How does a small protein hold on to a surface where oily side chains, positive charges and strand backbone lie side by side? Each calls for different chemistry: close packing, a countercharge, or a well-placed hydrogen bond. That is the problem posed by this site on the bacterial dehydratase FabZ. Every structure and binding outcome here comes from computational prediction, and none has been measured in an assay.

The target sequence is MDLEEIKKILPHRYPFLLLDRVLEVRPGEFCKALKNISGNEAVFQGHFPQQAVFPGVMIVEALAQTAGIVIDSGKGAAESGSIVFFAGINNAKFRVPVVPGDQLILETTLSNQRRNFWVFEGKASVDGKLAAQAEIKLMLQPS

The starting binder, 65 residues long, is SAEEEDRLYEALFSLLLEYMRKGFATSGAESAPYRRKAQPVLRRIWRTFLGDDGKTDLSAAFNPV

Folding the sequences together gives this model.
């Protein structure tokens, strides 16, 4: 799934659409996506001028956008176009810095779902090493 | 009963959405009361329907993804 296909699923656009490619989708269960971390990204102007490091909060946002692909694939057409909100973030851990030149692999696995609420285990890795993880709790607002 | 559970969910979720809409329609100090009212409603939904073990951090709630 390329960027143009992702744009048909997620409402996010430049500069806040973080996913570059979706590598695997198991509908309603799992998504694996990637973001290439370029030295040309505007965020590095401010984070930080002396040392470029990808913000941990943006890794969590990228995981949530990856989970949005799972939610879209798991719901019927009648719920298409709904807005997704954070309902909570638990146990966020940032194990290694993510830097320009890294390819960030984003994996979200559904762990619980009830009504409009979805819970994911999120993992972000670089070169096969876990860089960040969080439990991501989302609420689907009806359109 | 399942009917009573559905009615409870719909009442709580509708109340949550109302507080969220009012919070978004206001700004700064004016939106804070709606965010404060929304939190216990969200926590009750979570506890009742999703099995909250008391360790859930909902402080990031109501931020769009």
């Amino acid at each position: 799934m390329d960027l143009e296909e992702i744009k048909k699923i997620l409402p996010h656009r430049y500069p806040f659409l973080l996913l570059d490619r979706v590598l695997e989708v198991r509908p309603g269960e799992f998504c694996k996506a990637l973001k290439n971390i370029s030295g040309n990204e505007a965020v590095f102007q401010g984070h930080f001028p002396q040392q470029a490091v990808f913000p941990g909060v943006m890794i969590v946002e990228a995981l949530a956008q990856t989970a949005g692909i799972v939610i879209d694939s798991g719901k019927g057409a009648a719920e298409s176009g709904s807005i997704v909100f954070f309902a909570g973030i638990n146990n966020a851990k940032f194990r290694v810095p993510v830097v320009p030149g890294d390819q960030l692999i984003l994996e979200t696995t559904l762990s619980n779902q009830r009504r409009n609420f979805w819970v994911f285990e999120g993992k972000a890795s670089v070169d096969g090493k876990l860089a960040a993880q969080a439990e991501i709790k989302l609420m689907l607002q009806p359109s | 009963s399942a009917e009573e559970e559905d009615r409870l969910y719909e009442a709580l979720f509708s109340l949550l959405l109302e507080y969220m809409r009012k919070g978004f329609a206001t700004s700064g100090a004016e939106s804070a009361p709606y965010r404060r009212k929304a939190q216990p409603v969200l926590r009750r939904i979570w506890r009742t329907f999703l099995g909250d073990d008391g360790k859930t951090d909902l402080s990031a709630a109501f931020n769009p993804v």

The binder meets the target with two helices and a C-terminal loop. Each candidate is made from the current lead, initially this starting design, and compared with it.

The first candidate carries A60P, in the loop, where alanine only grazes target F86. The predicted verdict is neutral, so the lead stands. Proline makes no lasting contact, although binder S59 gains a backbone hydrogen bond with target A87. There seems to have been little to lose here.

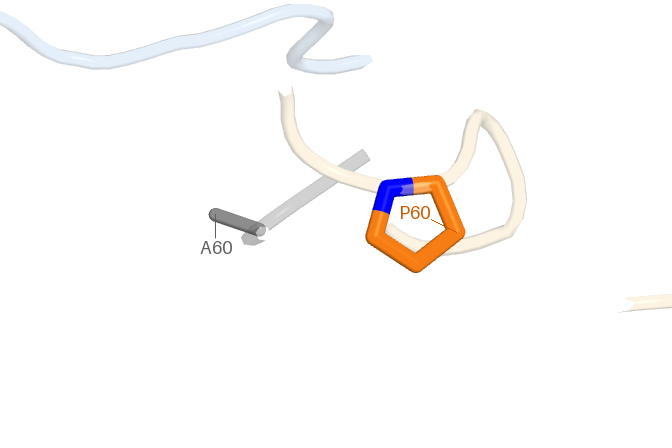
A60P, with the old binder laid onto the new pose and no target residue near enough to draw; close-ups show old side chains in gray, new ones in orange and target residues in blue. Only one of the repeated predictions is pictured each time, with dashes for its possible hydrogen bonds; some don't hold up in repeat predictions, and the text doesn't count them.

N63I replaces a loop asparagine whose backbone hydrogen-bonds to that of target F86. What this does to predicted binding is essentially nothing, and it is not kept. Isoleucine preserves the bond, as a main-chain interaction readily allows.

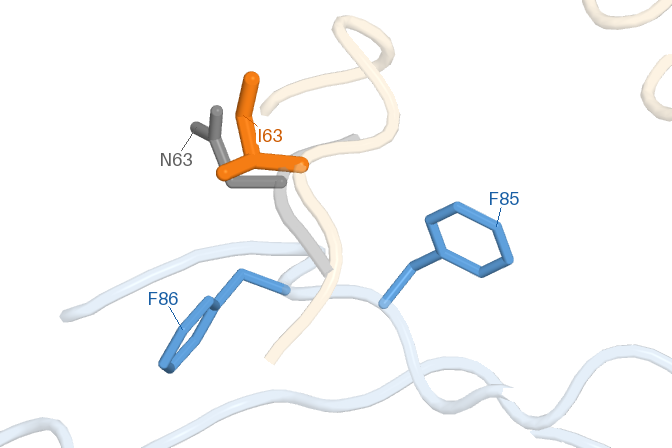
N63I beside target F85 and F86.

Consider F24R, in the first helix, where phenylalanine rests against target F85. It tends to leave modelled binding alone, and the lead is unchanged. Arginine only brushes target F85 and Q141, while binder L17 gains contact with Q141. The aromatic ring appears dispensable.

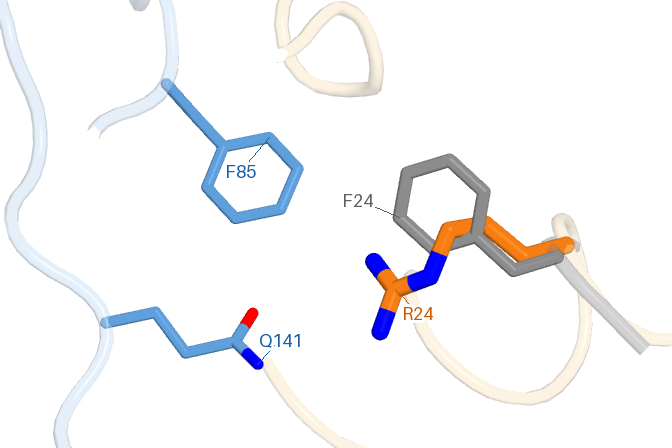
F24R beside target F85 and Q141.

Next the binder is altered by F13Y, L42Y and T56I. F13, in the first helix, lies against target N116, F117, M139 and P142; L42, in the second, touches target F117; and loop residue T56 contacts and hydrogen-bonds to target K137. The predicted grip is loosened, and the set is dropped. No reliable pose emerges. Hydroxyls in oily surroundings or the loss of threonine's hydrogen bond could be responsible, but the effects cannot be separated.

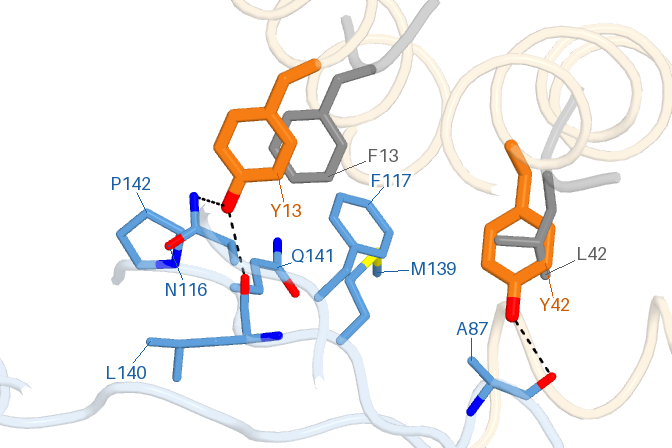
F13Y and L42Y among target residues including A87, N116, F117 and M139.

N63D returns to the asparagine that pairs with the backbone of target F86. This candidate performs better than the current lead in the prediction and replaces it. The backbone bond remains. Elsewhere, binder E10 forms a salt bridge with target R115, L42 reaches target A87, and W46 hydrogen-bonds to the A87 backbone. Since isoleucine brought no gain, the negative charge may matter, though the local contacts do not show how.

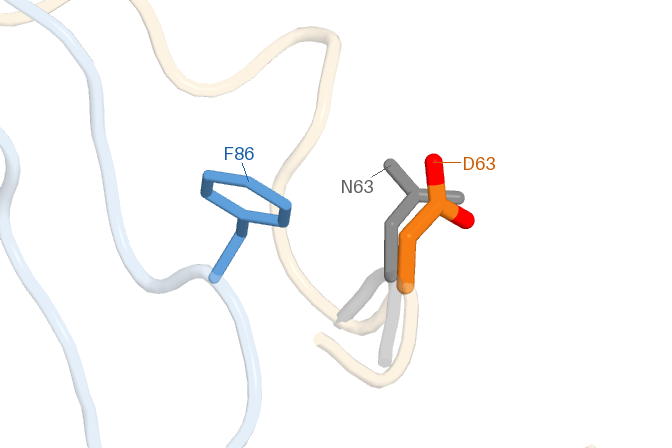
N63D beside target F86.

D6Q, L58T and F62V come together. D6, in the first helix, forms a salt bridge with target R115; in the loop, L58 skims target A87 and G88, and F62 pairs its backbone with target F86. The trio is expected to lower affinity sharply and is discarded. The pose is too uncertain to read, and no single mutation can be blamed.

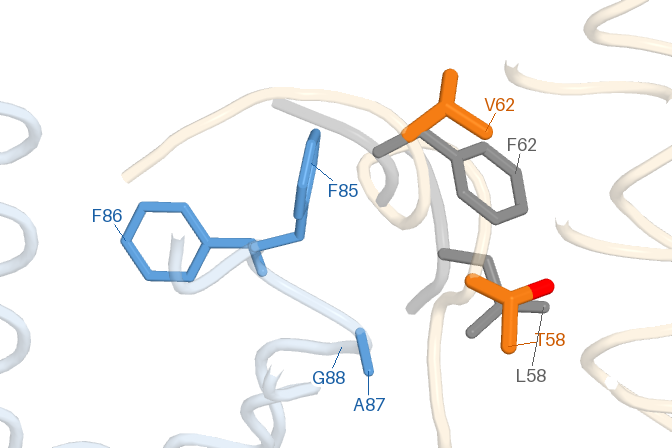
F62V and L58T near target F85, F86, A87 and G88.

P64E replaces a loop proline that sits against target F85. The computed verdict is neutral, and the lead stays. Glutamate touches both I83 and F85 of the target, while the salt bridge from binder E10 disappears, perhaps an even trade.

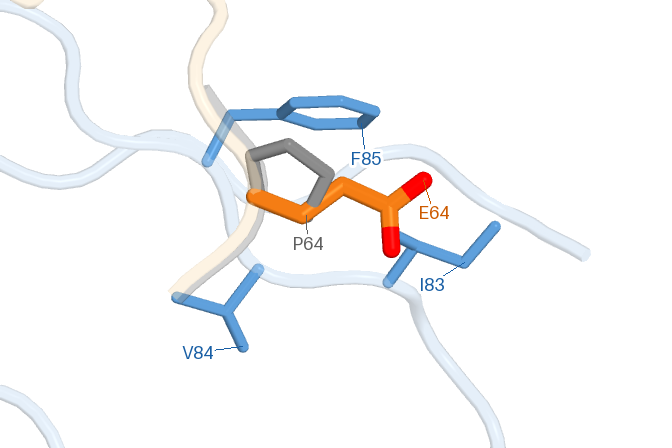
P64E beside target I83, V84 and F85.

F49V shrinks a second-helix residue that leans on target R114 and hydrogen-bonds to it through its backbone. Its effect on predicted binding is to reduce it, so F49 stays. No dependable pose results. Valine is short and a poor helix former, and either property might unsettle this contact.

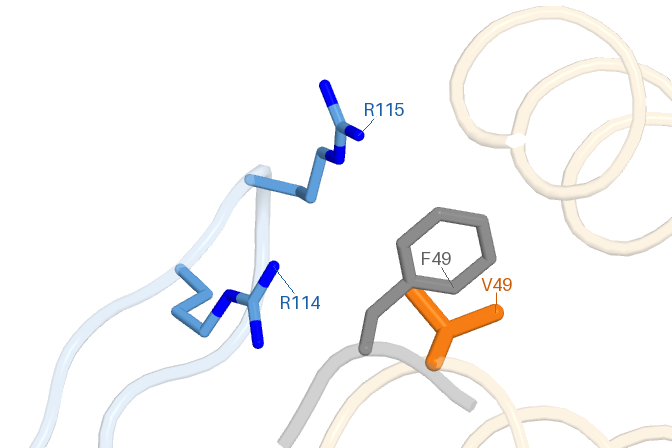
F49V near target R114 and R115.

Consider L42F, where leucine now nestles against target A87 and F117. It tends to worsen modelled binding and is set aside. Phenylalanine touches the same pair, but binder W46 loses hold of A87 and the E10 salt bridge goes. The larger ring probably crowds its neighbors, and new contacts from binder F62 do not compensate.

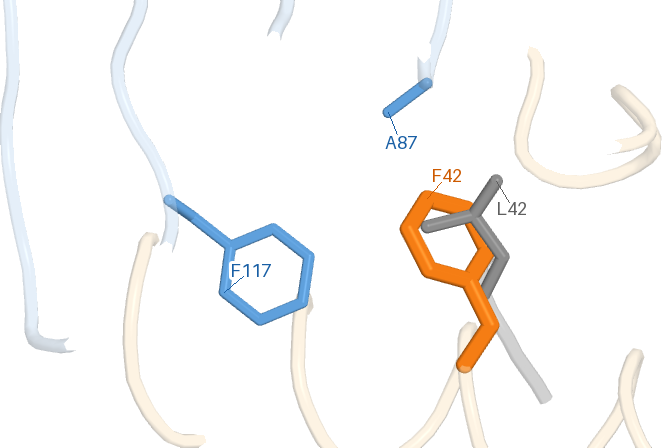
L42F beside target A87 and F117.

The binder is now altered by F13W, W46M and P64E. F13 lies against target N116, F117, M139 and P142; W46, in the second helix, contacts target A87, F117, V119 and K137; P64 touches target F85. The predicted grip is tightened, and all three enter the lead. W13 trades P142 for target L140, M46 makes only glancing contact, and E64 adds target I83. Binder T56, A60 and F62 gain packing on target I89, F86 and M139 respectively, while E5 and E10 lose salt bridges. P64E alone was neutral, which suggests a role for the other two, but neither is isolated.

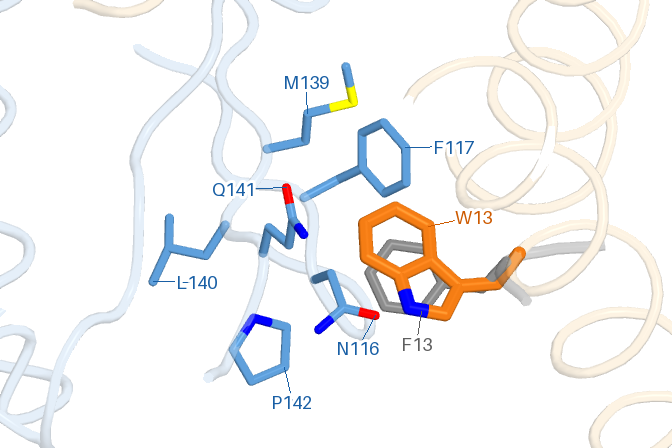
F13W among target residues including N116, F117, M139 and L140.

E64W changes the glutamate lying across target I83 and F85. This candidate is predicted to perform worse than the current lead and is dropped. Tryptophan touches the same two residues, while binder T56 loses target I89. The extra bulk may shift the loop without adding a partner.

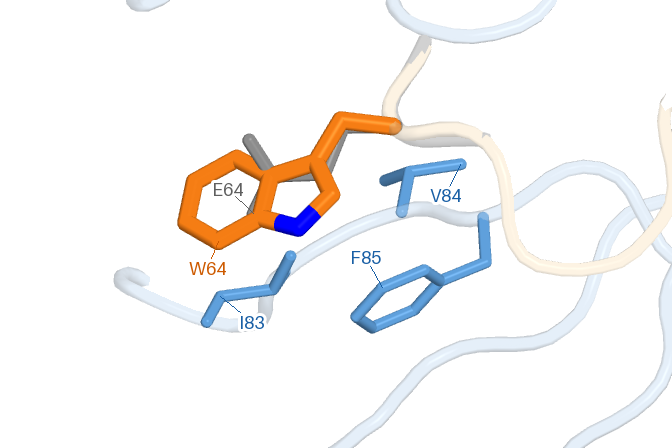
E64W beside target I83, V84 and F85.

D6T removes the aspartate that forms a salt bridge with target R115. It is expected to leave affinity intact, and the lead keeps D6. Threonine hydrogen-bonds to R115, and binder Y9 regains target F117. A neutral polar partner apparently suffices.

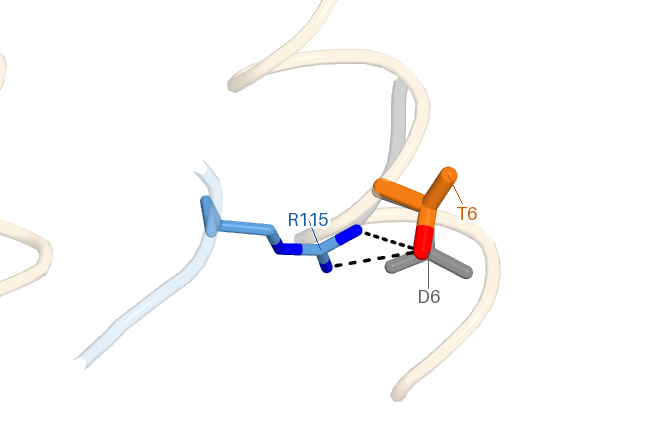
D6T beside target R115.

F24Q revisits the phenylalanine resting on target F85. The predicted verdict is a gain, making this the current lead. Glutamine hydrogen-bonds to target Q141. Its amide can both donate and accept, which may let it pair with Q141 where arginine merely brushed past.

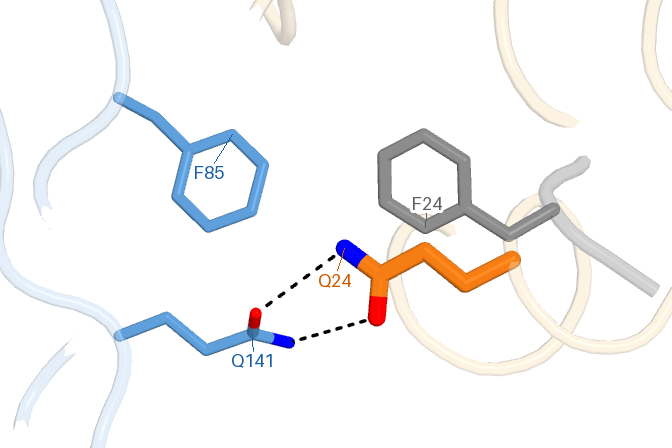
F24Q beside target F85 and Q141.

M20Y replaces a first-helix methionine that touches target F85 and M139. What it does to computed binding is reduce it greatly, so M20 stays. Tyrosine keeps only F85, and the hydrogen bonds from binder W13 to target N116 and from Q24 to target Q141 vanish. A rigid ring probably cannot follow this surface as flexible methionine does.

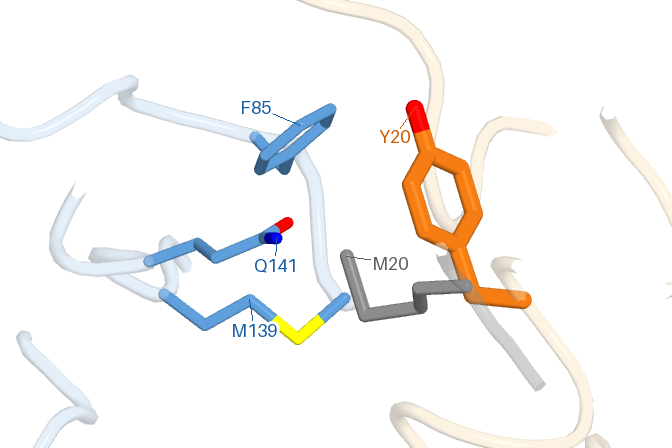
M20Y among target F85, M139 and Q141.

Consider W13D, M20V and A60W together. W13 covers target N116, F117, M139 and L140, M20 spans target F85 and M139, and A60 touches target F86. Modelled binding worsens greatly, and the set is rejected. D13 hydrogen-bonds to target N116 and Q141 but gives up the packing, and V20 loses M139. W60 reaches target V57, V60, F86 and I89. Stripping hydrophobic contact from the first helix plausibly outweighs these additions, though individual effects are unknown.

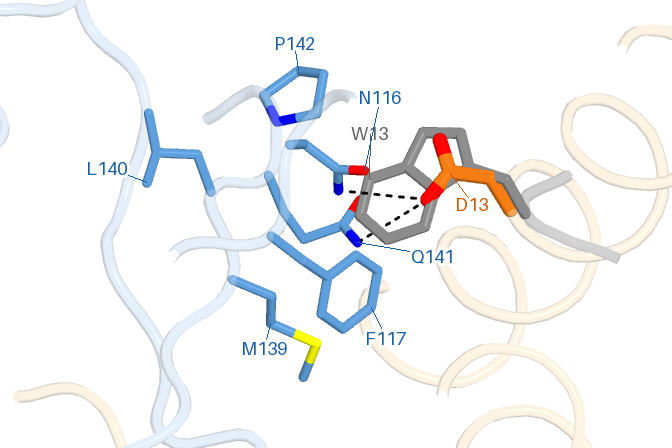
W13D among target residues including N116, F117, M139 and Q141.

The binder is altered by E64Q, again at the contact with target I83 and F85. Its predicted grip is kept as it was, and the lead retains E64. Glutamine touches both residues, suggesting that charge matters little here.

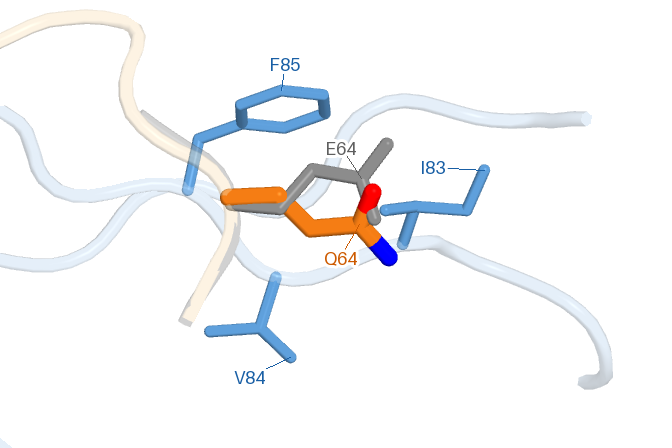
E64Q beside target I83, V84 and F85.

G23I replaces a first-helix glycine with no persistent target contact. In the prediction this candidate performs better than the current lead and succeeds it. Isoleucine makes no steady contact either, but binder M20 gains target Q141 and Q24 gains target F85. Replacing flexible glycine may steady the helix and position these neighbors.

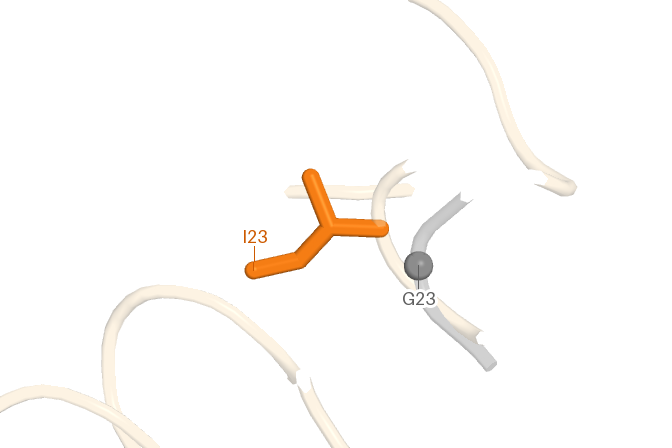
G23I, with no target residue near enough to draw.

D57Y changes a loop aspartate whose backbone hydrogen-bonds to that of target I89. It is expected to lower affinity sharply and is discarded. Tyrosine holds no stable contact, and binder T56 loses its hydrogen bond to target K137, while Q24 and L42 each lose packing. Aspartate may support the loop shape that makes backbone pairing possible.

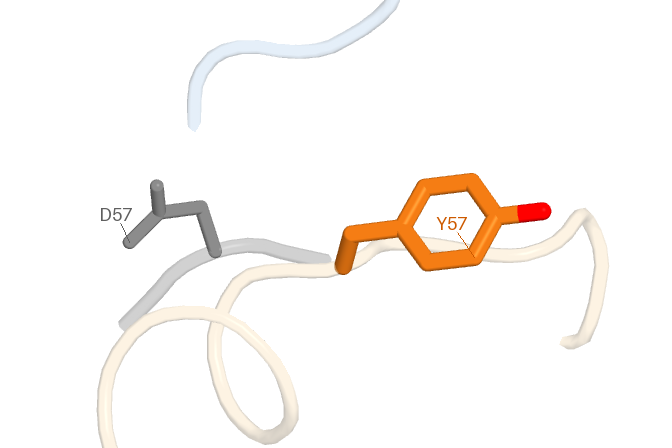
D57Y, with the old binder laid onto the new pose and no target residue near enough to draw.

D63V replaces the aspartate paired with the backbone of target F86. The predicted verdict is a loss, so D63 stays. Valine keeps the bond and adds packing on F86, but binder T56 loses target I89 and binder V65 loses target Q65. Aspartate outdoes both asparagine and valine, again hinting at a benefit from its charge.

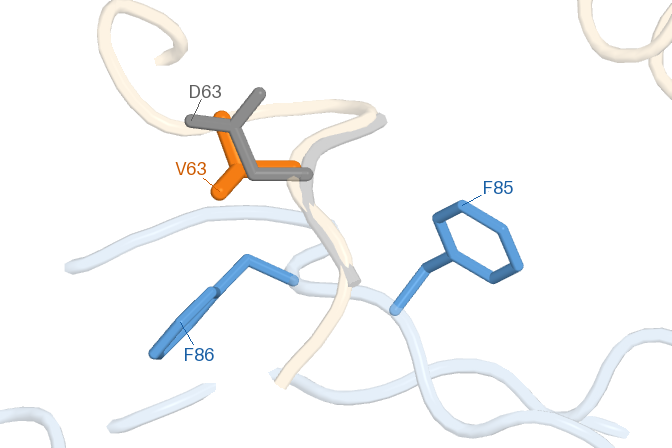
D63V beside target F85 and F86.

The best design overall carries F13W, G23I, F24Q, W46M, N63D and P64E. It is predicted to bind far better than the starting design, with a confidently modelled interface.

Its sequence is SAEEEDRLYEALWSLLLEYMRKIQATSGAESAPYRRKAQPVLRRIMRTFLGDDGKTDLSAAFDEV

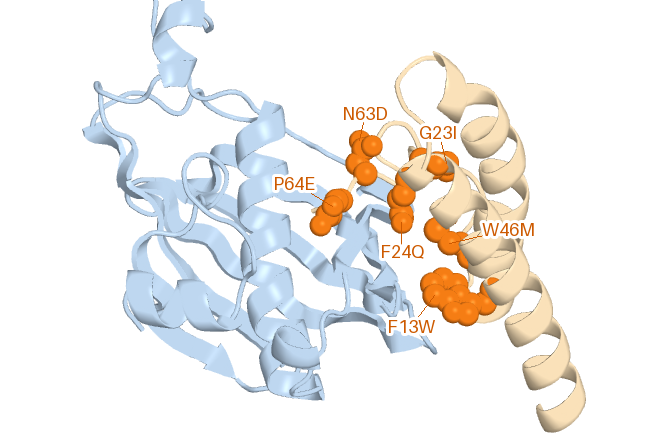
The final complex, with the target in pale blue, the binder in pale orange and the side chains that differ from the start as orange spheres.

For this target, the predictions favor well-fitted hydrophobic cover over its F85, F117 and M139: a large aromatic at binder position 13, flexible methionine at 20 and leucine at 42, with phenylalanine retained at 49. Around that patch they favor glutamine at binder position 24 for target Q141, aspartate or threonine at 6 for target R115, and isoleucine over glycine at 23.

They also favor a loop that pairs with the target's backbone, through binder D57 with target I89, F62 and D63 with target F86, and V65 with target V84. Aspartate is preferred at both 57 and 63, while 64 accepts glutamate, glutamine or proline. The mutations to avoid are those that put aromatic rings at binder positions 20, 42, 57 or 64, or valine at 49 or 63. In these models, a larger or oilier side chain often costs contacts elsewhere, so each mutation is best judged across the whole interface.